Biochemist: How does a binder grip a patch that mixes greasy methionines and an aromatic ring with charges and exposed backbone? That is the problem posed by this LIM zinc-binding domain-containing protein from Tylenchina.

The target: MNFSSGPRRKICYLCKQPIDVMAPKVEIQRQTVHKECFRCCICDEHLLPGYCAMDDGLCQIDFLFNHFGPLWFCHKHMMLGSGEKLEMLKQKMRNAGVNIA

The starting minibinder: NRRKRELEREFERLDRVARRLNREINRYARPDDREARDFRDRFRNFRRMFDFFLRIDPRDFDDRKYEFYRAILRIFRESIRKIEEFLRRLKRQ

Structure prediction before any mutation:
Amino acid sequence: MNFSSGPRRKICYLCKQPIDVMAPKVEIQRQTVHKECFRCCICDEHLLPGYCAMDDGLCQIDFLFNHFGPLWFCHKHMMLGSGEKLEMLKQKMRNAGVNIA
Amino acid sequence: NRRKRELEREFERLDRVARRLNREINRYARPDDREARDFRDRFRNFRRMFDFFLRIDPRDFDDRKYEFYRAILRIFRESIRKIEEFLRRLKRQ
């Protein structure tokens, strides 16, 4: 019998919590996340690899990244311009009670 | 795959329309008009999606991919309608 410790659980890049070995997970851009956490930051629609996009420019904006983490978008919202996405994310933050300077 | 080729023709059609509209934006709109910037960004995103679409092996083009890219095309057609309306307003001045 092999007494080595079992594999360490991966950490969800989005929620920063361990992923149960049996939990559904997806890998995107060399990061592992819970399948349940992989959602559009605007509308919370469930995402699938290959059917979504990240906005690299918006990820450079600290208050967005600090609140949402990596900014993934569904097929509806990924087609918007970065300025359009920004205004929608600001509104979502205001609706959640976050004061934006 | 006949369904993939049908969507490809629509991608090509919308790409031609959008290129024409970009030339009109350059002629009639200010470089910093919000509507012009938003359309250019949306068109860049459209072209990226078209590039991904072209790389899909026709043997792997299933119903899920079909519905996804059909929705992308519908969304971009709406962007075209918005910028066409914007350009019509500019030309009346």

Structural biologist: The binder's helix 2 lies along target residues Met78 to Glu84, while helix 3 reaches from the target's Leu48 and Tyr51 to its His75, Lys76 and Met79. All structures and binding outcomes here are computed predictions, not measurements. Each step makes replacements in the template, meaning the best binder so far.

Biochemist: What do Arg64Asn and Phe68Arg do in helix 3?

Structural biologist: Arg64 rests on the target's Leu48 and Tyr51, and Phe68 on its Tyr51 and His75. The pair is predicted to impair binding greatly. No reliable pose emerges, perhaps because the cover over those rings is lost.

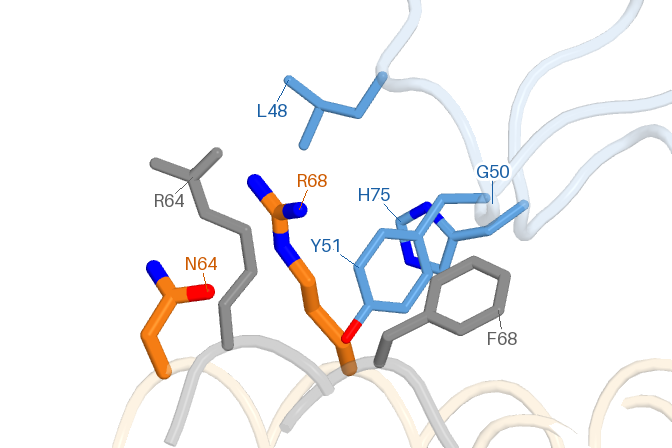
Phe68Arg and Arg64Asn, old side chains gray and new orange, with target Leu48, Gly50, Tyr51 and His75 in blue. Each close-up shows one of several predicted models, with close polar atoms joined by dashes; the text follows the consensus of the predictions, so the two can differ.

Biochemist: And Arg48Ser with Lys65Val?

Structural biologist: Binder Arg48 has no steady target contact, while Lys65 leans on target Tyr51. Predicted binding is severely impaired, and the placement becomes uncertain. Valine may be too short to reach the ring.

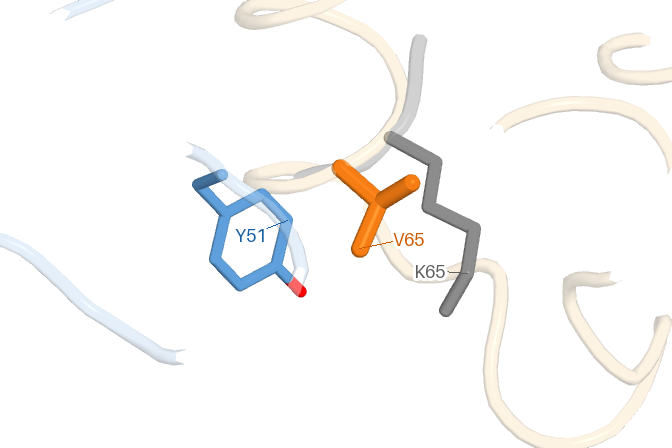
Lys65Val beside target Tyr51.

Biochemist: What about Asp38His and Ile75Tyr?

Structural biologist: Asp38, in helix 2, touches target Glu84 despite their like charges, and Ile75, in helix 3, meets target His75, Lys76 and Met79. This step is predicted to impair binding sharply. No dependable complex forms, so tyrosine's bulk or the loss of aspartate may outweigh any relief from repulsion.

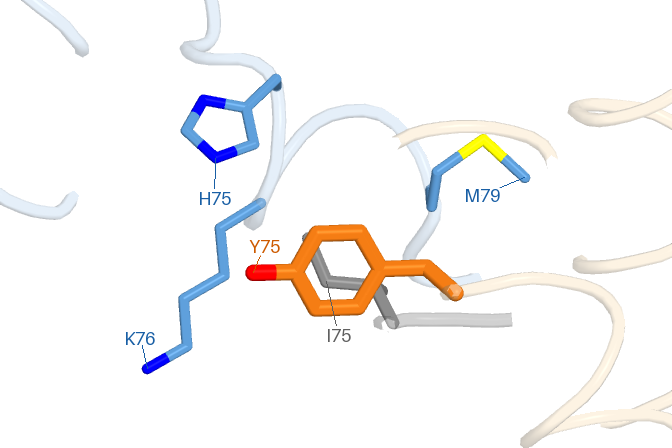
Ile75Tyr with target His75, Lys76 and Met79.

Biochemist: How do Arg42Lys and Met49Val fare in helix 2?

Structural biologist: Arg42 lies against target Leu80 and forms a salt bridge with target Glu84, while Met49 touches target Met78. A large impairment of binding is predicted, with no settled pose. Lysine keeps the charge but may lack arginine's reach, and valine suits helices poorly.

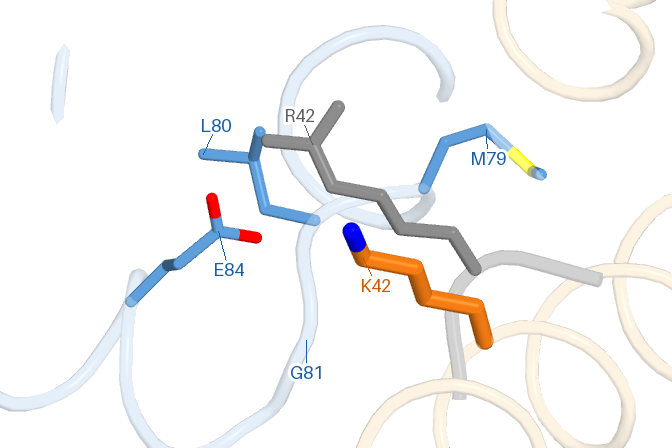
Arg42Lys with target Met79, Leu80, Gly81 and Glu84.

Biochemist: Suppose the replacements are Lys65Ile and Phe68Glu?

Structural biologist: Both original residues contact target Tyr51, and Phe68 also meets target His75. Modelled binding is badly impaired, leaving the pose in doubt. Burying a carboxylate where a ring sat is probably costly.

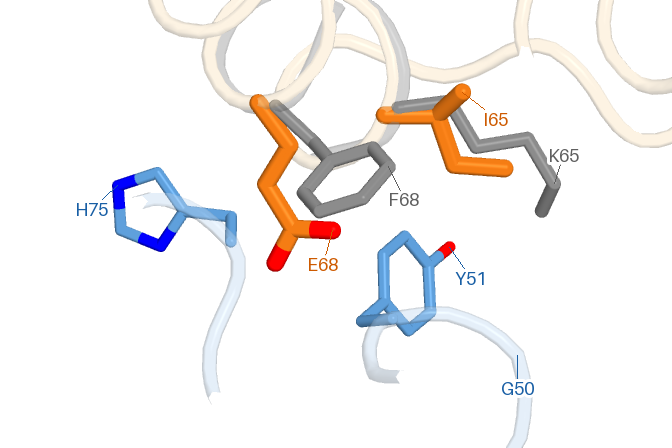
Phe68Glu and Lys65Ile, overlaid on the template's pose, with target Gly50, Tyr51 and His75.

Biochemist: What of Phe46Val with Phe76Tyr?

Structural biologist: These phenylalanines, one from each contacting helix, converge on target Met79. Replacing them is predicted to impair binding heavily. The binder finds no clear position, possibly because shrinking one and adding a hydroxyl to the other disturbs the nonpolar seam between helices.

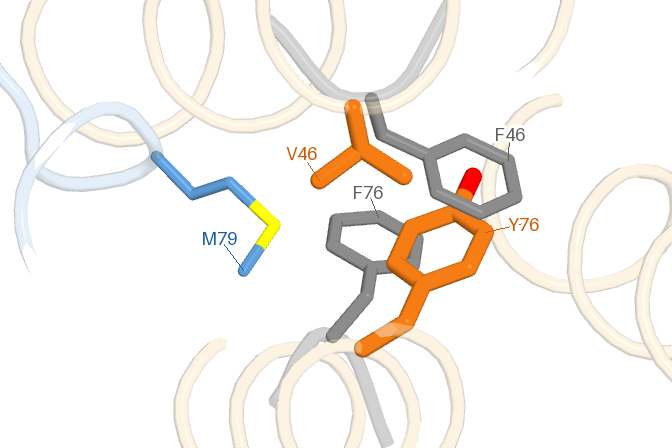
Phe46Val and Phe76Tyr around target Met79.

Biochemist: And Lys65Arg with Phe68Met?

Structural biologist: Again, Lys65 touches target Tyr51, and Phe68 spans target Tyr51 and His75. Binding is predicted to be far weaker, without a trustworthy pose. Charge and greasiness are both preserved, so shape may matter here.

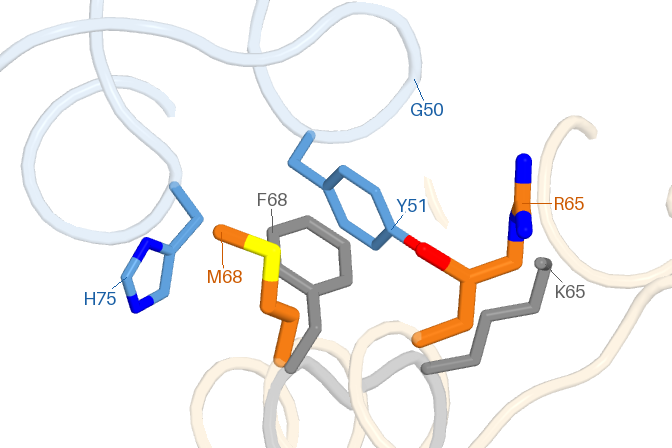
Phe68Met and Lys65Arg with target Gly50, Tyr51 and His75.

Biochemist: What happens with Ala71Leu and Ile75Glu?

Structural biologist: Ala71, in helix 3, only grazes target His75, while Ile75 contacts target His75, Lys76 and Met79. The pair is predicted to improve binding, and this design becomes the template. Leu71 now sits against target His75, and Glu75 keeps the other two contacts. Binder Ile72 gains target Met78, though binder Phe46 and Phe76 ease away from target Met79. Leucine plausibly fills a gap, and glutamate may suit the nearby lysine's charge, although no salt bridge appears.

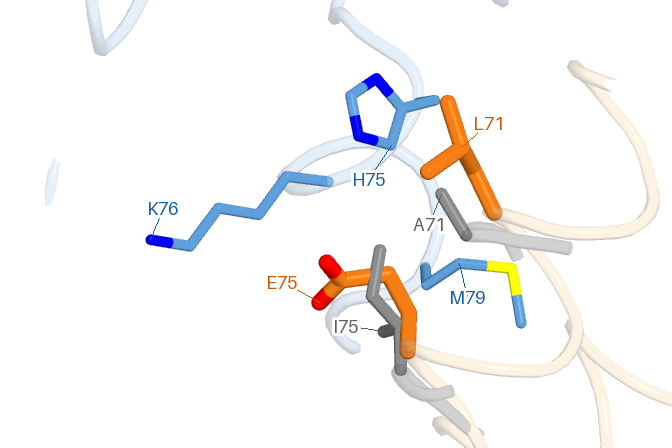
Ile75Glu and Ala71Leu with target His75, Lys76 and Met79.

Biochemist: On that template, what about Arg42Lys and Leu71Met?

Structural biologist: Arg42 holds target Leu80 and Glu84, and Leu71 covers target His75. The prediction is greatly impaired binding with no convincing pose. Both variants carrying Lys42 suffer, hinting that arginine's geometry matters, but neither isolates it.

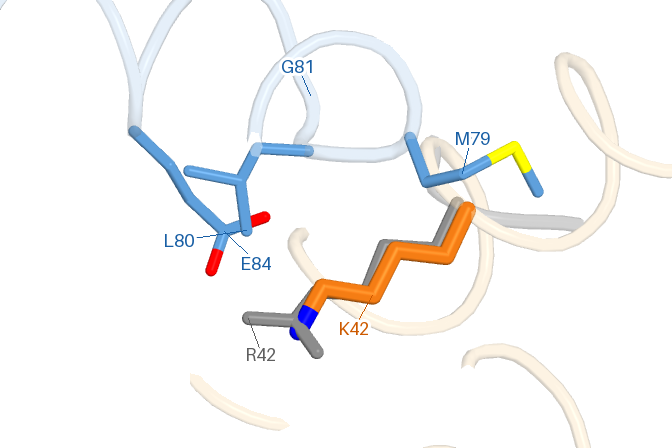
Arg42Lys, overlaid on the template's pose, with target Met79, Leu80, Gly81 and Glu84.

Biochemist: And Phe46Met with Leu71Ala?

Structural biologist: Phe46 now just brushes target Met79, while Leu71 rests on target His75. This step is predicted to impair binding severely. Met46 and Ala71 retain those contacts, but binder Ile72 loses target His75. Leucine may support the neighbouring packing, though such modest changes hardly explain so large a drop.

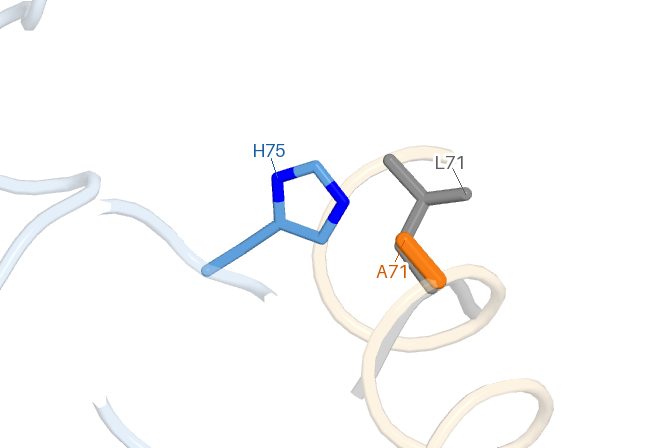
Leu71Ala beside target His75.

Biochemist: What do Glu75Ala and Phe76Met give?

Structural biologist: Glu75 lies against target Lys76 and Met79, and Phe76 skims that methionine. Computed binding is strongly impaired, and the pose is unresolved. Alanine may leave a gap, or the ring may be needed to brace the binder's helices.

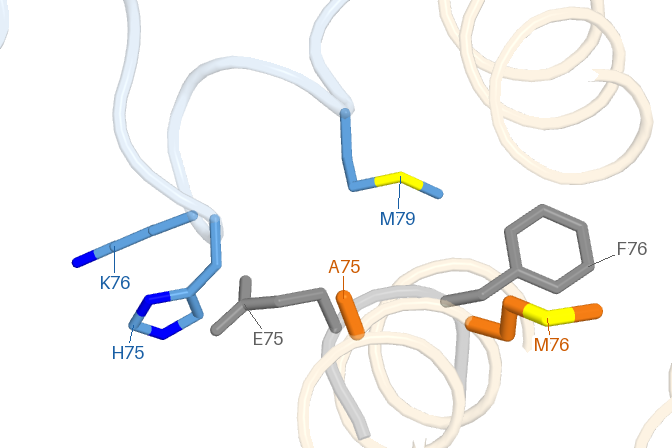
Glu75Ala and Phe76Met, overlaid on the template's pose, with target His75, Lys76 and Met79.

Biochemist: How about Asp41Arg and Lys65Leu?

Structural biologist: Asp41, in helix 2, sits on target Gly81, and Lys65 now scarcely reaches target Tyr51. Together the replacements are predicted to impair binding greatly. No firm placement results, and a bulky cation may fit poorly against that loop.

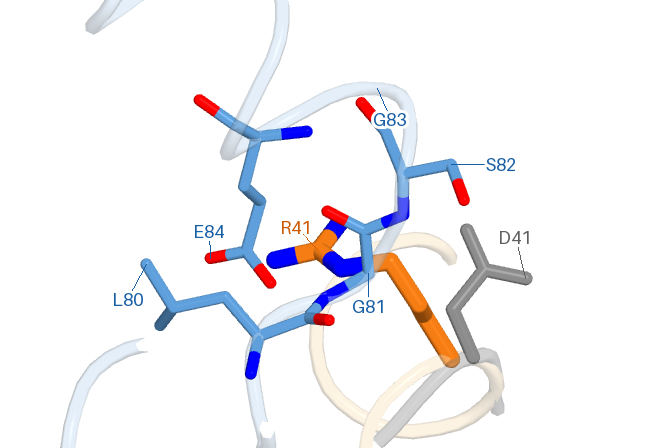
Asp41Arg, overlaid on the template's pose, with target Leu80 through Glu84.

Biochemist: And Met49Gln with Arg64Met?

Structural biologist: Met49 contacts target Met78, and Arg64 in this template contacts target Tyr51. Predicted binding improves, so both replacements join the template. Gln49 stays on target Met78, while Met64 covers target Leu48 as well as Tyr51. An uncharged, flexible chain probably suits that hydrophobic pair, though either replacement could be responsible.

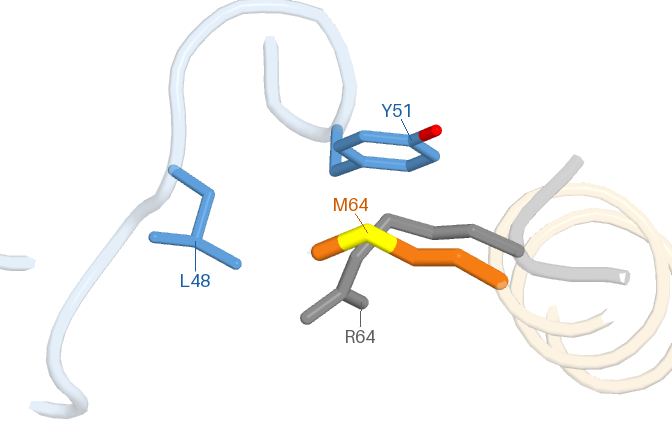
Arg64Met with target Leu48 and Tyr51.

Biochemist: What follows from Asp38Tyr and Phe68Ile?

Structural biologist: Asp38 adjoins target Glu84, and Phe68 now touches target Tyr51, His75 and Met78. A steep loss of binding is predicted, with no credible pose. Isoleucine may be unable to span what the flat ring does, and tyrosine may crowd the other end of the site.

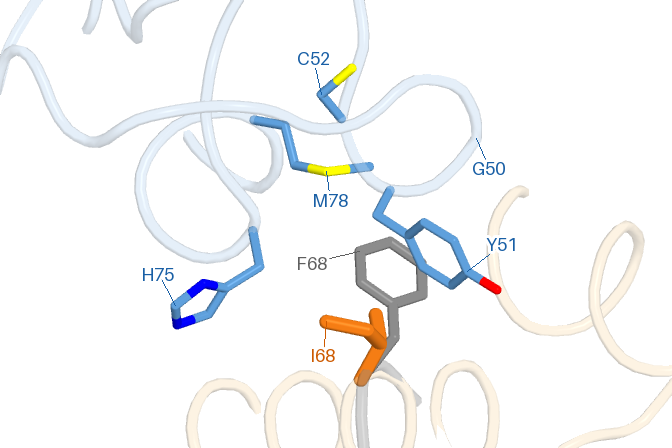
Phe68Ile, overlaid on the template's pose, with target Tyr51, His75 and Met78.

Biochemist: What about Asp41Ser and Gln49His?

Structural biologist: Asp41 meets target Gly81, and Gln49 meets target Met78. The pair is expected to impair binding drastically, and the binder's position is unclear. Serine may be too short, or histidine too rigid for a place that accepts methionine and glutamine.

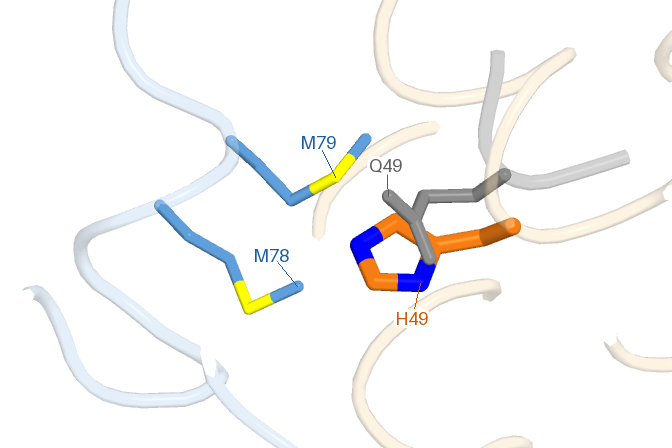
Gln49His with target Met78 and Met79.

Biochemist: And Phe39Leu with Asp41Glu?

Structural biologist: Phe39, in helix 2, makes no lasting target contact, and Asp41 rests on target Gly81. This step is predicted to improve binding, and both replacements are kept. Leu39 stays out of the interface, while Glu41 retains the glycine contact and hydrogen bonds to the backbone and side chain of target Ser82. Binder Asp38 gains contact with target Gly81 and Gly83, hydrogen bonding to the latter's backbone. Glutamate's extra methylene probably brings its carboxylate within reach, though Leu39 may help indirectly.

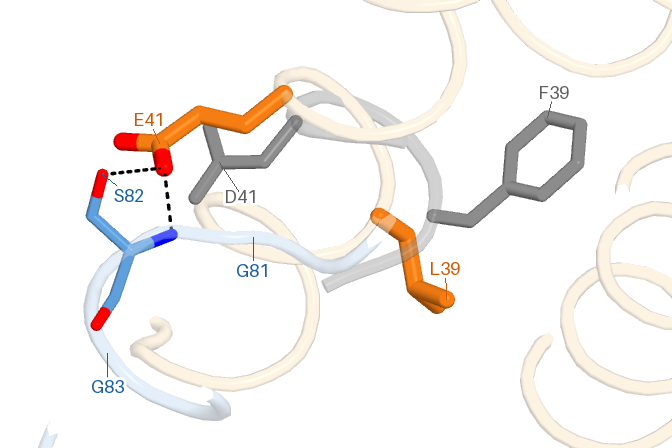
Asp41Glu and Phe39Leu with target Gly81, Ser82 and Gly83.

Biochemist: Which design comes out best overall?

Structural biologist: That one, carrying Phe39Leu, Asp41Glu, Met49Gln, Arg64Met, Ala71Leu and Ile75Glu. Its predicted binding is greatly improved over the start, and its interface is modelled with confidence.

Its sequence: NRRKRELEREFERLDRVARRLNREINRYARPDDREARDLRERFRNFRRQFDFFLRIDPRDFDDMKYEFYRLILREFRESIRKIEEFLRRLKRQ

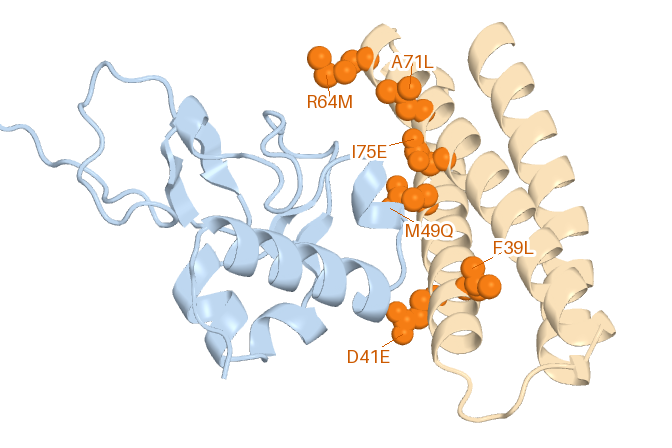
The whole final complex, target pale blue and binder pale orange, with side chains that differ from the start as orange spheres.

Biochemist: So what does this target want from a binder?

Structural biologist: On helix 2, the predictions favor polar groups that meet exposed backbone. Binder Asp38 and Glu41 hydrogen bond along target Ser82 to Glu84, where a helix begins and free amide groups should welcome carboxylates. Binder Asn45, never varied, bonds to the backbone of target Met78 to Leu80, and binder Arg42 pairs with target Glu84.

On helix 3, they favor mostly nonpolar cover: binder Met64 over target Leu48 and Tyr51, an aromatic Phe68 across target Tyr51, His75 and Met78, and binder Leu71 and Ile72 against target His75. Binder Phe46, Ile72 and Phe76 surround target Met79, while flexible polar chains fit nearby, with Gln49 on target Met78 and Glu75 by target Lys76.

They disfavor giving up binder Phe68, Arg42 or Lys65, shrinking Leu71, or putting a ring at binder position 38, even to remove an apparent charge clash. Since the replacements all come in pairs, each of these single-position preferences remains an inference.